Interviewer: The binder covers a mostly helical, tyrosine-rich surface of a calmodulin-dependent protein kinase from Gigaspora margarita.

The target sequence, possibly a single domain, is: MSEDDLRRDCNNQLTKQSDMNISLSDNVAKITAFNQIDLNNSDRIFWFGYCYEHGIDVEKDEHKAFDYYQQSANMNNSEGMYQVGHCYYLGIGVKMDKYKAFEYYQKSANEGNSNGIYKTAICYYFKIGVKEDYKKYKYWIEK

The starting 65-residue minibinder is: MSRALRGFARQAAFPFLLQARRLPPDASDEELRRAAREFLRDYDPDIPPELLEELVRELIRRVRS

A model of the two together, with the target as the first chain:
């Protein structure tokens, strides 16, 4: 099995695990209605972004994924903030911008998001969108 | 291990498991560590060198548990 086949198979299995009983269109709407909108609007919008990024019940569309993540982040969802930073860092649905990546990673980290905390630390270590600062790296990576 | 590192390791563990299944069943601990190290460098090229061995150990722990 080639490396590309393994990478493809791994992504498919991760997508299936993270989307146990939810599809973007009907299942998300059904689950939120049935559970009386247990997810707030920012979580639901984040989930739409996730589905478009990974092609869950929709054709994969990185521009739509970024737009939904940005909306979720604007509503103070910390996972949305992390994903916006990630999109800026890798150029997913948006032009790469390491300064905006750091900005959004830091916002996510300040809300206690573990991925945001990790990436904020990494930014201080590798000078990604911010001046290298080993003391701040240690502070964030040890949280 | 910090919350940041546990989160990273949890996210990386499944794709590493899929890749590690290609190793022979009698692969040594050194071979498994080398595979984890190579996996991590491909998975995320921005891992500080000082964290690499801790992450390698945690990946192996998760795969063997």
């Amino acid at each position: 099995m080639s490396e590309d086949d393994l990478r493809r198979d791994c992504n498919n299995q991760l997508t299936k695990q993270s989307d146990m009983n939810i599809s973007l269109s009907d299942n998300v709407a059904k689950i939120t209605a049935f559970n009386q909108i247990d997810l707030n609007n920012s979580d639901r919008i984040f989930w739409f972004g996730y589905c478009y990024e990974h092609g869950i019940d929709v054709e994969k569309d990185e521009h739509k994924a970024f737009d939904y993540y940005q909306q979720s982040a604007n509503m103070n969802n910390s996972e949305g903030m992390y994903q916006v930073g990630h999109c800026y860092y890798l150029g997913i649905g948006v032009k790469m911008d390491k300064y905006k990546a750091f900005e959004y990673y830091q916002k996510s980290a300040n809300e206690g998001n573990s991925n945001g905390i990790y990436k904020t630390a990494i930014c201080y270590y590798f000078k990604i969108g911010v001046k290298e600062d080993y003391k701040k790296y240690k502070y964030w990576i040890e949280k | 291990m910090s919350r940041a590192l546990r989160g990273f390791a949890r996210q990386a563990a499944f794709p590493f498991l899929l890749q590690a299944r290609r190793l022979p069943p009698d692969a040594s601990d050194e071979e498994l560590r080398r595979a984890a190290r190579e996996f991590l460098r491909d998975y995320d090229p921005d891992i500080p060198p000082e964290l690499l061995e801790e992450l390698v150990r945690e990946l192996i722990r998760r795969v063997r548990s």

How do they meet?

Designer: Every structure and outcome here is computed, not measured. The binder's first helix lies against target Ile117 and Tyr118, while a later loop reaches target Tyr89, Lys119 and Phe126.

Interviewer: The first variant is F8Y+Q11Y+L51F+R62E. Binder Phe8 rests on target Tyr118, Gln11 grazes target Asn115, Leu51 meets target Ile141, and Arg62 has no steady partner. What happens?

Designer: The modelled interface improves greatly, and this becomes the baseline. In a shifted pose, binder Tyr11 lies against target Phe46, Tyr82 and Asn115 and hydrogen-bonds to Gln83. Binder Tyr8 adds target Asn115 and Lys119, Phe51 adds target Tyr118, and Glu62 stays free. Aromatic rings plausibly suit this aromatic surface, though no replacement can take sole credit.

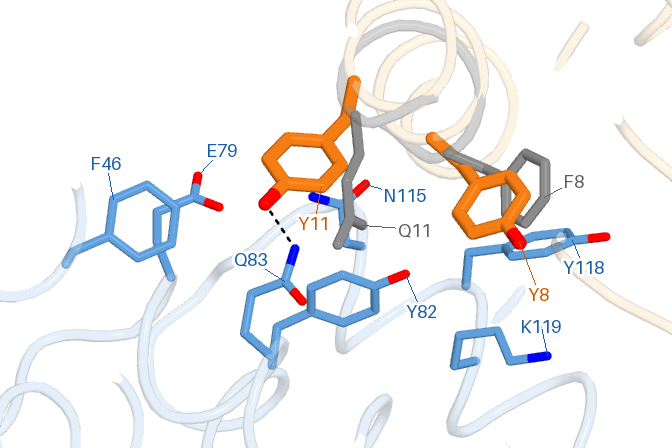
Q11Y and F8Y near target Phe46, Tyr82 and Tyr118, with the old binder overlaid on the new pose, old side chains gray, new ones orange and target residues blue. Throughout, dashed lines are the polar contacts of just the one model drawn; the text counts only contacts that most of the models share.

Interviewer: What about V63Y? Binder Val63, in the third helix, has no lasting target contact.

Designer: The predicted effect is strongly positive, so it joins the baseline. Binder Tyr63 has no lasting contact either, which leaves the gain unexplained.

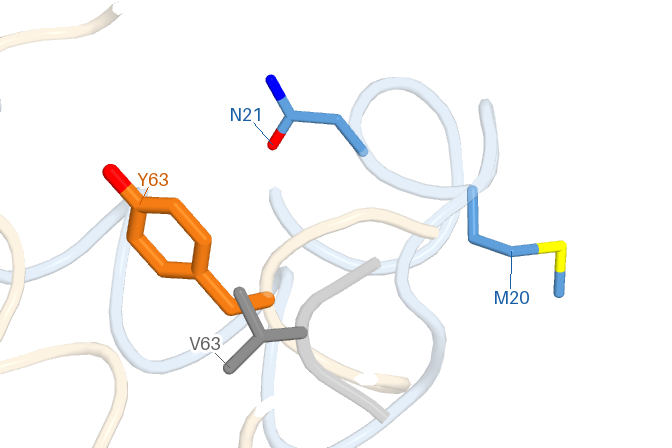
V63Y, shown with target Met20 and Asn21.

Interviewer: Consider A4L+Y11H+L18I+P48S. Besides binder Tyr11 in its aromatic site, this replaces Ala4 on target Ile117 and Tyr118, Leu18 on target His54 and Ile56, and Pro48 on target Ile122, Tyr125 and Phe126.

Designer: It underperforms badly in silico, and the binder cannot be placed reliably. Disturbing several packing sites together may be responsible.

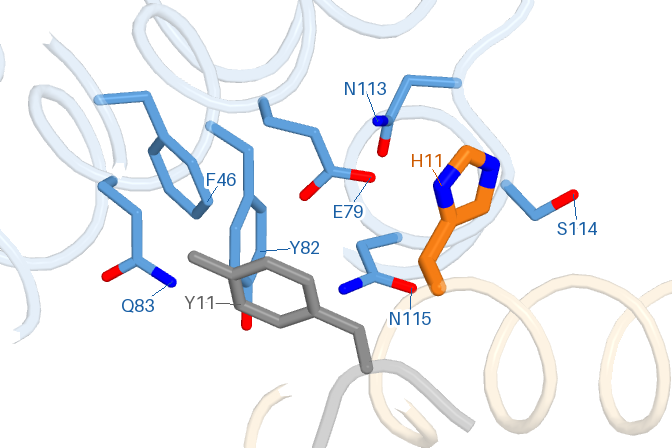
Y11H, shown with target Phe46, Tyr82 and Gln83.

Interviewer: And A4S+Y11F+P45A? Binder Ala4 and Tyr11 sit as before, and Pro45 leans on target Tyr89 and Leu90.

Designer: The calculation strongly disfavors it. Binder Ser4 and Phe11 retain the packing, but the hydrogen bond to target Gln83 disappears. Binder Ala45 trades its packing for a backbone hydrogen bond to target Tyr89. The missing hydroxyl, a looser loop or a polar serine against greasy neighbours could each contribute.

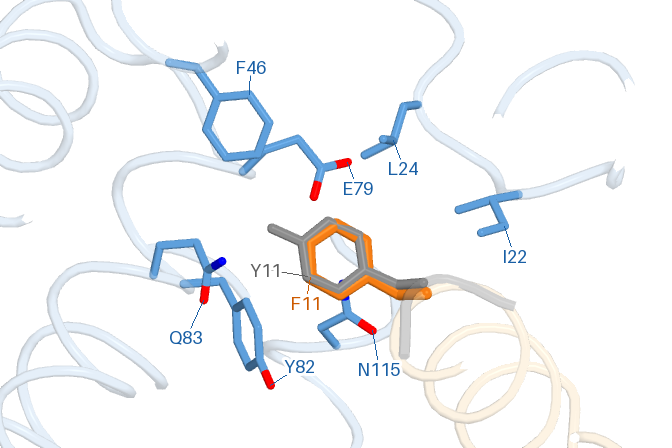
Y11F among target Phe46, Tyr82, Gln83 and Asn115.

Interviewer: How does F14A+D42Q+D46W fare? Binder Phe14 touches target Tyr50, and Asp42 brushes target Leu90. Binder Asp46 hydrogen-bonds to target Tyr89 through backbone and side chain, and also contacts target Phe126 and Ile128.

Designer: The modelled interface deteriorates sharply. Binder Ala14 still reaches target Tyr50, and Gln42 has no stable partner. Binder Trp46 keeps the aspartate's neighbours without its hydrogen bonds, suggesting that bulk is a poor substitute, though the other replacements may matter.

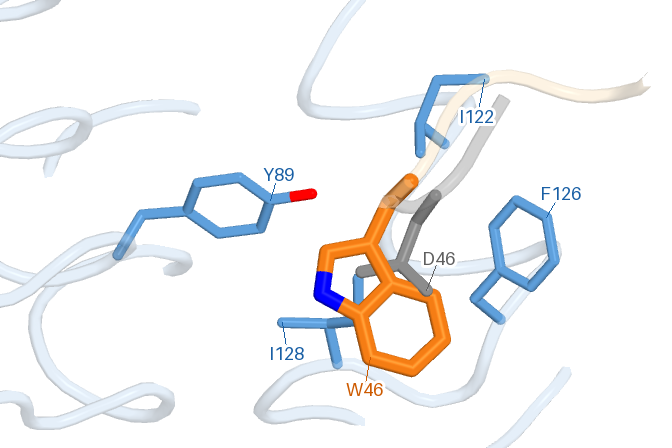
D46W beside target Tyr89, Phe126 and Ile128.

Interviewer: What does S2T do? Binder Ser2 hydrogen-bonds to the backbone of target Ile141.

Designer: The predicted effect is about neutral, and the baseline stays. Threonine makes the same bond, presumably because it also carries a hydroxyl.

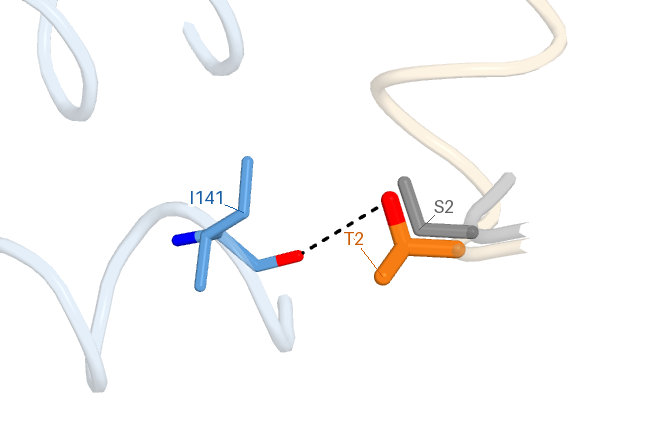
S2T beside target Ile141.

Interviewer: Take D46Y+L55K+E62D. Binder Asp46 bonds to target Tyr89, Leu55 skims target Tyr118, and Glu62 is unengaged.

Designer: This is expected to hurt considerably, and no dependable pose emerges. Losing the aspartate's bonding or putting a charge in place of leucine might be the cause.

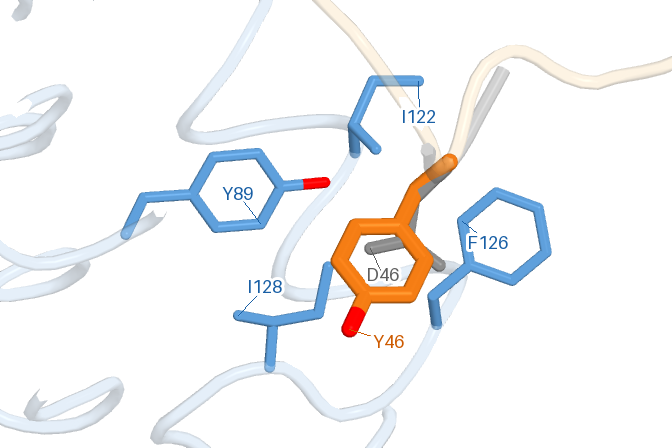
D46Y overlaid on the earlier pose, near target Tyr89 and Phe126.

Interviewer: What of P15A+Y43F+D44E+P45M? Binder Pro15 lightly touches target Tyr50 and His54, as Tyr43 does target Tyr82, His86 and Leu90. Binder Asp44 hydrogen-bonds to target Tyr89 and forms a salt bridge with target Lys119, while Pro45 covers target Tyr89 and Leu90.

Designer: It is heavily disfavored by the calculation, with no trustworthy placement. Glutamate preserves the charge, so side-chain reach or loop shape may matter, but the replacements cannot be separated.

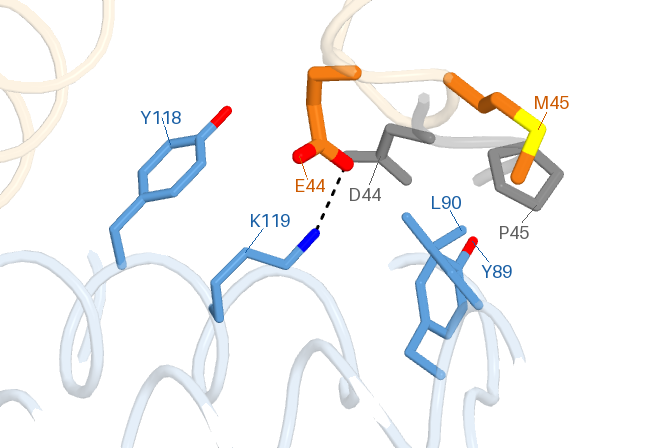
D44E and P45M, shown with target Tyr89, Leu90 and Lys119.

Interviewer: Next is L5E+P15T+L18V. Binder Leu5 lies on target Tyr118, Pro15 grazes target Tyr50 and His54, and Leu18 meets target His54 and Ile56.

Designer: It outperforms the baseline in silico and takes its place. The pose shifts, and binder Thr15 hydrogen-bonds to target Tyr50. Binder Glu5 touches target Tyr118 and Ile141, Val18 keeps target Ile56, and the backbone of binder Tyr43 bonds to target His86. The new bonds may outweigh the packing lost, including binder Tyr8 on target Asn115 and Phe51 on target Ile141.

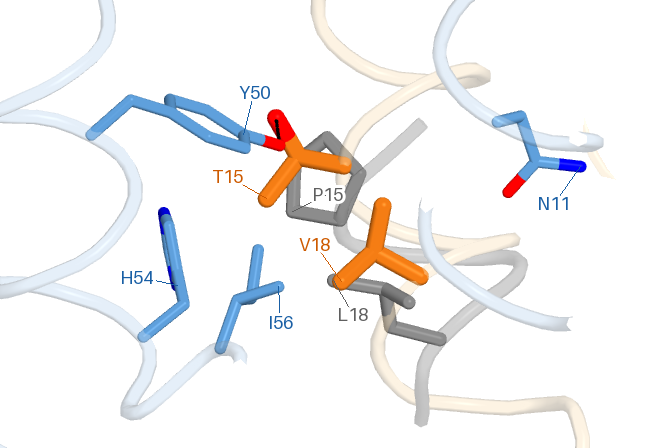
L18V and P15T near target Tyr50, His54 and Ile56.

Interviewer: And Y11S+F14I+Y43L+P45Y? Binder Tyr11 occupies its aromatic site, and Phe14 now contacts target Arg7, Cys10, Trp47 and Tyr50. Binder Tyr43 bonds to target His86, and Pro45 rests on target Tyr89 and Leu90.

Designer: The predicted effect is strongly negative. Binder Leu43 and Tyr45 keep those partners, but Ser11 only hydrogen-bonds to target Asn115, and Ile14 scarcely reaches target Tyr50. Lost aromatic packing along the first helix is a likely reason.

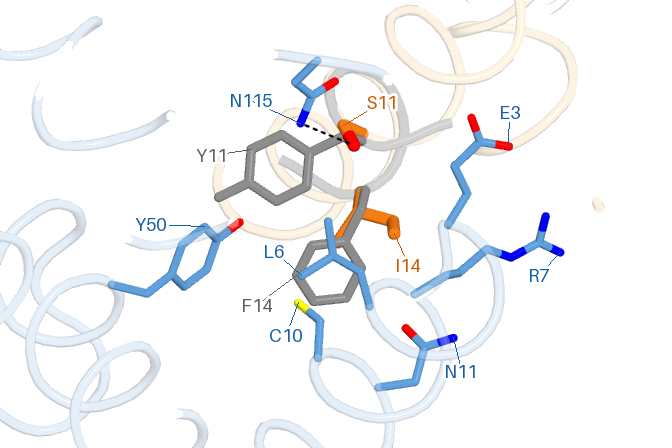
F14I and Y11S near target Arg7, Tyr50 and Asn115.

Interviewer: What about R22K+L59A+Y63V? None of these binder residues consistently touches the target.

Designer: It performs about equally in silico and is not carried forward. The new residues also lack steady contacts, while others are gained and lost elsewhere. Undoing V63Y shows no net cost in this combination, so its earlier benefit may depend on context.

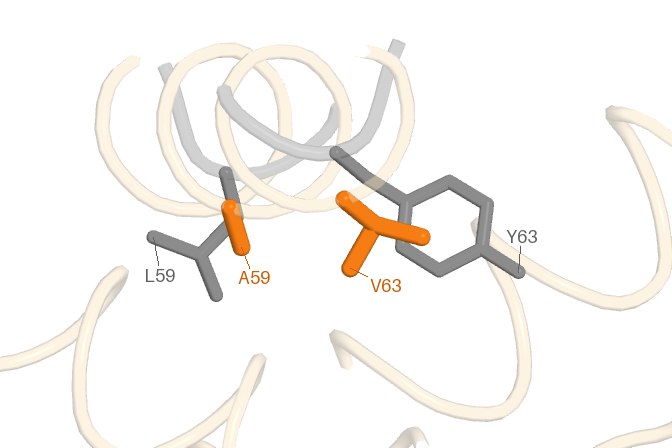
Y63V and L59A, with no target residue near enough to draw.

Interviewer: How does S2T fare on this baseline, where binder Ser2 still bonds to the backbone of target Ile141?

Designer: The calculation has no real preference, so serine stays. Binder Thr2 keeps the bond and adds packing there, and binder Gln19 bonds to target His54. Extra contacts need not bring a predicted gain.

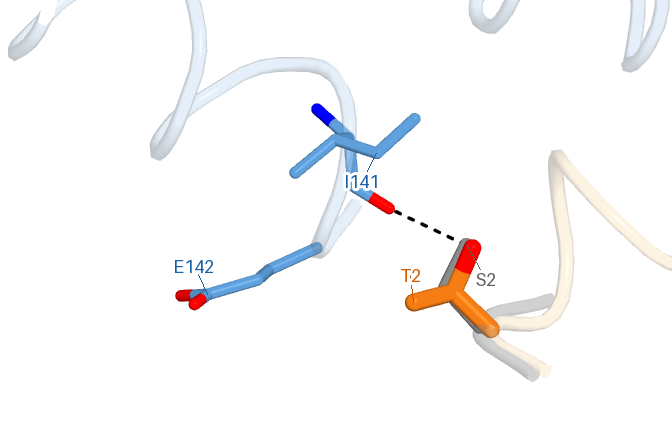
S2T beside target Ile141 and Glu142.

Interviewer: Consider R3Y+R10L+T15N+R21M. Binder Arg3 brushes target Ser114 and Lys143, Arg10 grazes target Arg7, Thr15 bonds to target Tyr50, and Arg21 has no regular partner.

Designer: This variant is expected to hurt greatly, and its pose is uncertain. It may lose the threonine's bond, and removing these arginines changes the helix's charge substantially, but neither explanation can be checked against contacts.

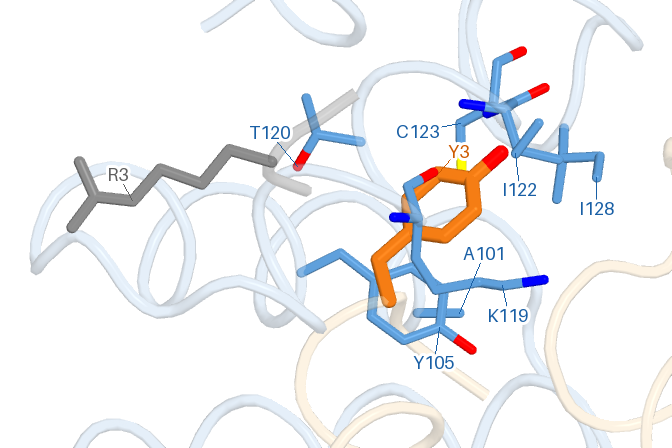
R3Y overlaid on the earlier pose, with target Tyr105, Lys119 and Ile122.

Interviewer: What happens with Y8H+L17W+D44L+E62D? Binder Tyr8 lies on target Tyr118 and Lys119, and Leu17 skims target Asn11. Binder Asp44 and Glu62 form salt bridges with target Lys119 and Arg7, respectively.

Designer: It underperforms by a wide margin in silico, without a reliable pose. Leucine cannot form a salt bridge and aspartate has less reach than glutamate, so weakened charge pairing is one possibility.

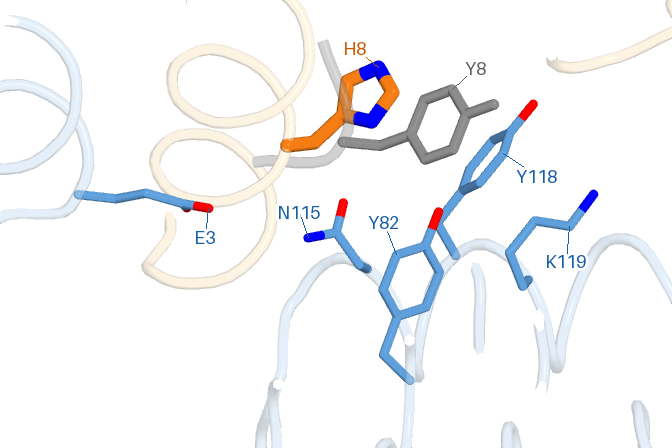
Y8H overlaid on the earlier pose, near target Asn115, Tyr118 and Lys119.

Interviewer: And Y11D+V18I+D46Y? Binder Tyr11 sits against target Phe46 and Tyr82, Val18 touches target Ile56, and Asp46 bonds to target Tyr89.

Designer: The modelled interface deteriorates severely, and the pose moves. Binder Asp11 bonds to target Asn115 but loses the ring's packing and approaches the negative charge of target Glu79. Binder Ile18 switches to target Tyr50, and binder Tyr46 packs without hydrogen bonds. Repulsion and lost interactions probably both contribute.

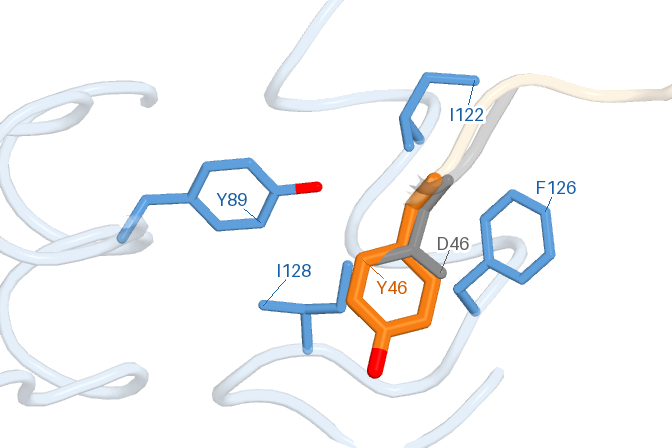
D46Y beside target Tyr89, Phe126 and Ile128.

Interviewer: Take G7E+Y8Q+R10H. Binder Gly7 just reaches target Glu3, Ser114 and Asn115, Tyr8 covers target Tyr118 and Lys119, and Arg10 brushes target Arg7.

Designer: The calculation strongly disfavors it and leaves the placement unresolved. Glutamate might crowd the glycine's space or repel target Glu3, while glutamine gives up an aromatic ring.

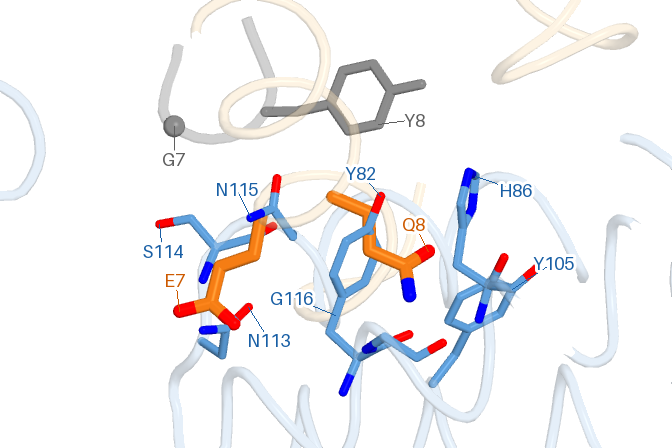
Y8Q and G7E overlaid on the earlier pose, with target Tyr82, Ser114 and Asn115.

Interviewer: What does I60V do? Binder Ile60 has no persistent target contact.

Designer: The predicted effect is negligible, and the baseline stands. The pose shifts and binder Phe14 picks up target Gln17, but binder Val60 remains unengaged, which may explain the tolerance.

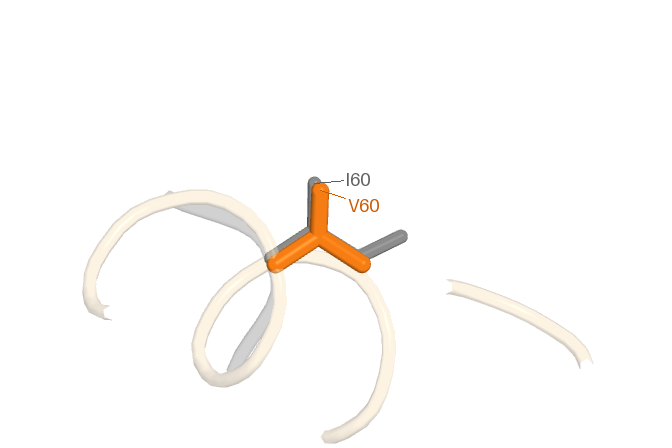
I60V, with no target residue close enough to show.

Interviewer: Which design is best overall?

Designer: The one carrying L5E+F8Y+Q11Y+P15T+L18V+L51F+R62E+V63Y, which far outperforms the start in silico and has a confidently predicted interface.

Its sequence is: MSRAERGYARYAAFTFLVQARRLPPDASDEELRRAAREFLRDYDPDIPPEFLEELVRELIREYRS

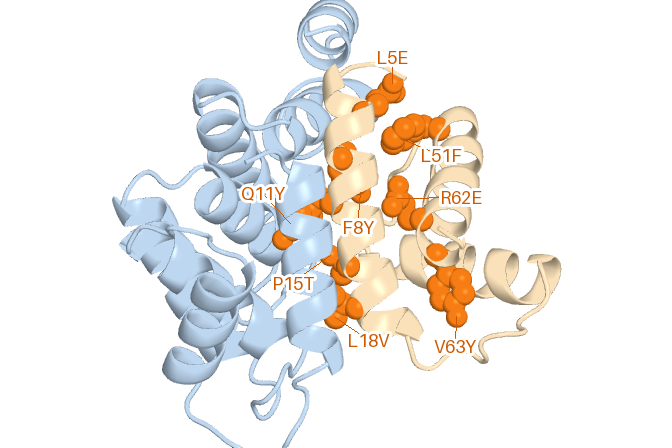
The final complex, with the target pale blue, the binder pale orange and side chains that differ from the start as orange spheres.

Interviewer: What does this target want from a binder?

Designer: The predictions favor an aromatic face on the binder's first helix: Tyr8 on target Tyr118 and Lys119, Phe14 on target Trp47 and Tyr50, and Tyr11 on target Phe46 and Tyr82, with a hydroxyl for target Gln83. Smaller binder residues flank it, with Ala4 on target Ile117, Thr15 bonding to target Tyr50, and Val18 on target Ile56.

They also favor a binder loop of aspartates and prolines: Asp44 pairing with target Lys119, Asp46 bonding to target Tyr89, and Pro45 and Pro48 covering hydrophobic patches. In the third helix, binder Phe51 meets target Tyr118 and Glu62 pairs with target Arg7. Binder position 2 accepts serine or threonine.

Variants that strip the first helix's rings, put an acid near target Glu79, or replace the loop's aspartates or prolines are disfavored. Those replacements always come with others, so the predictions support the overall pattern more firmly than any single residue.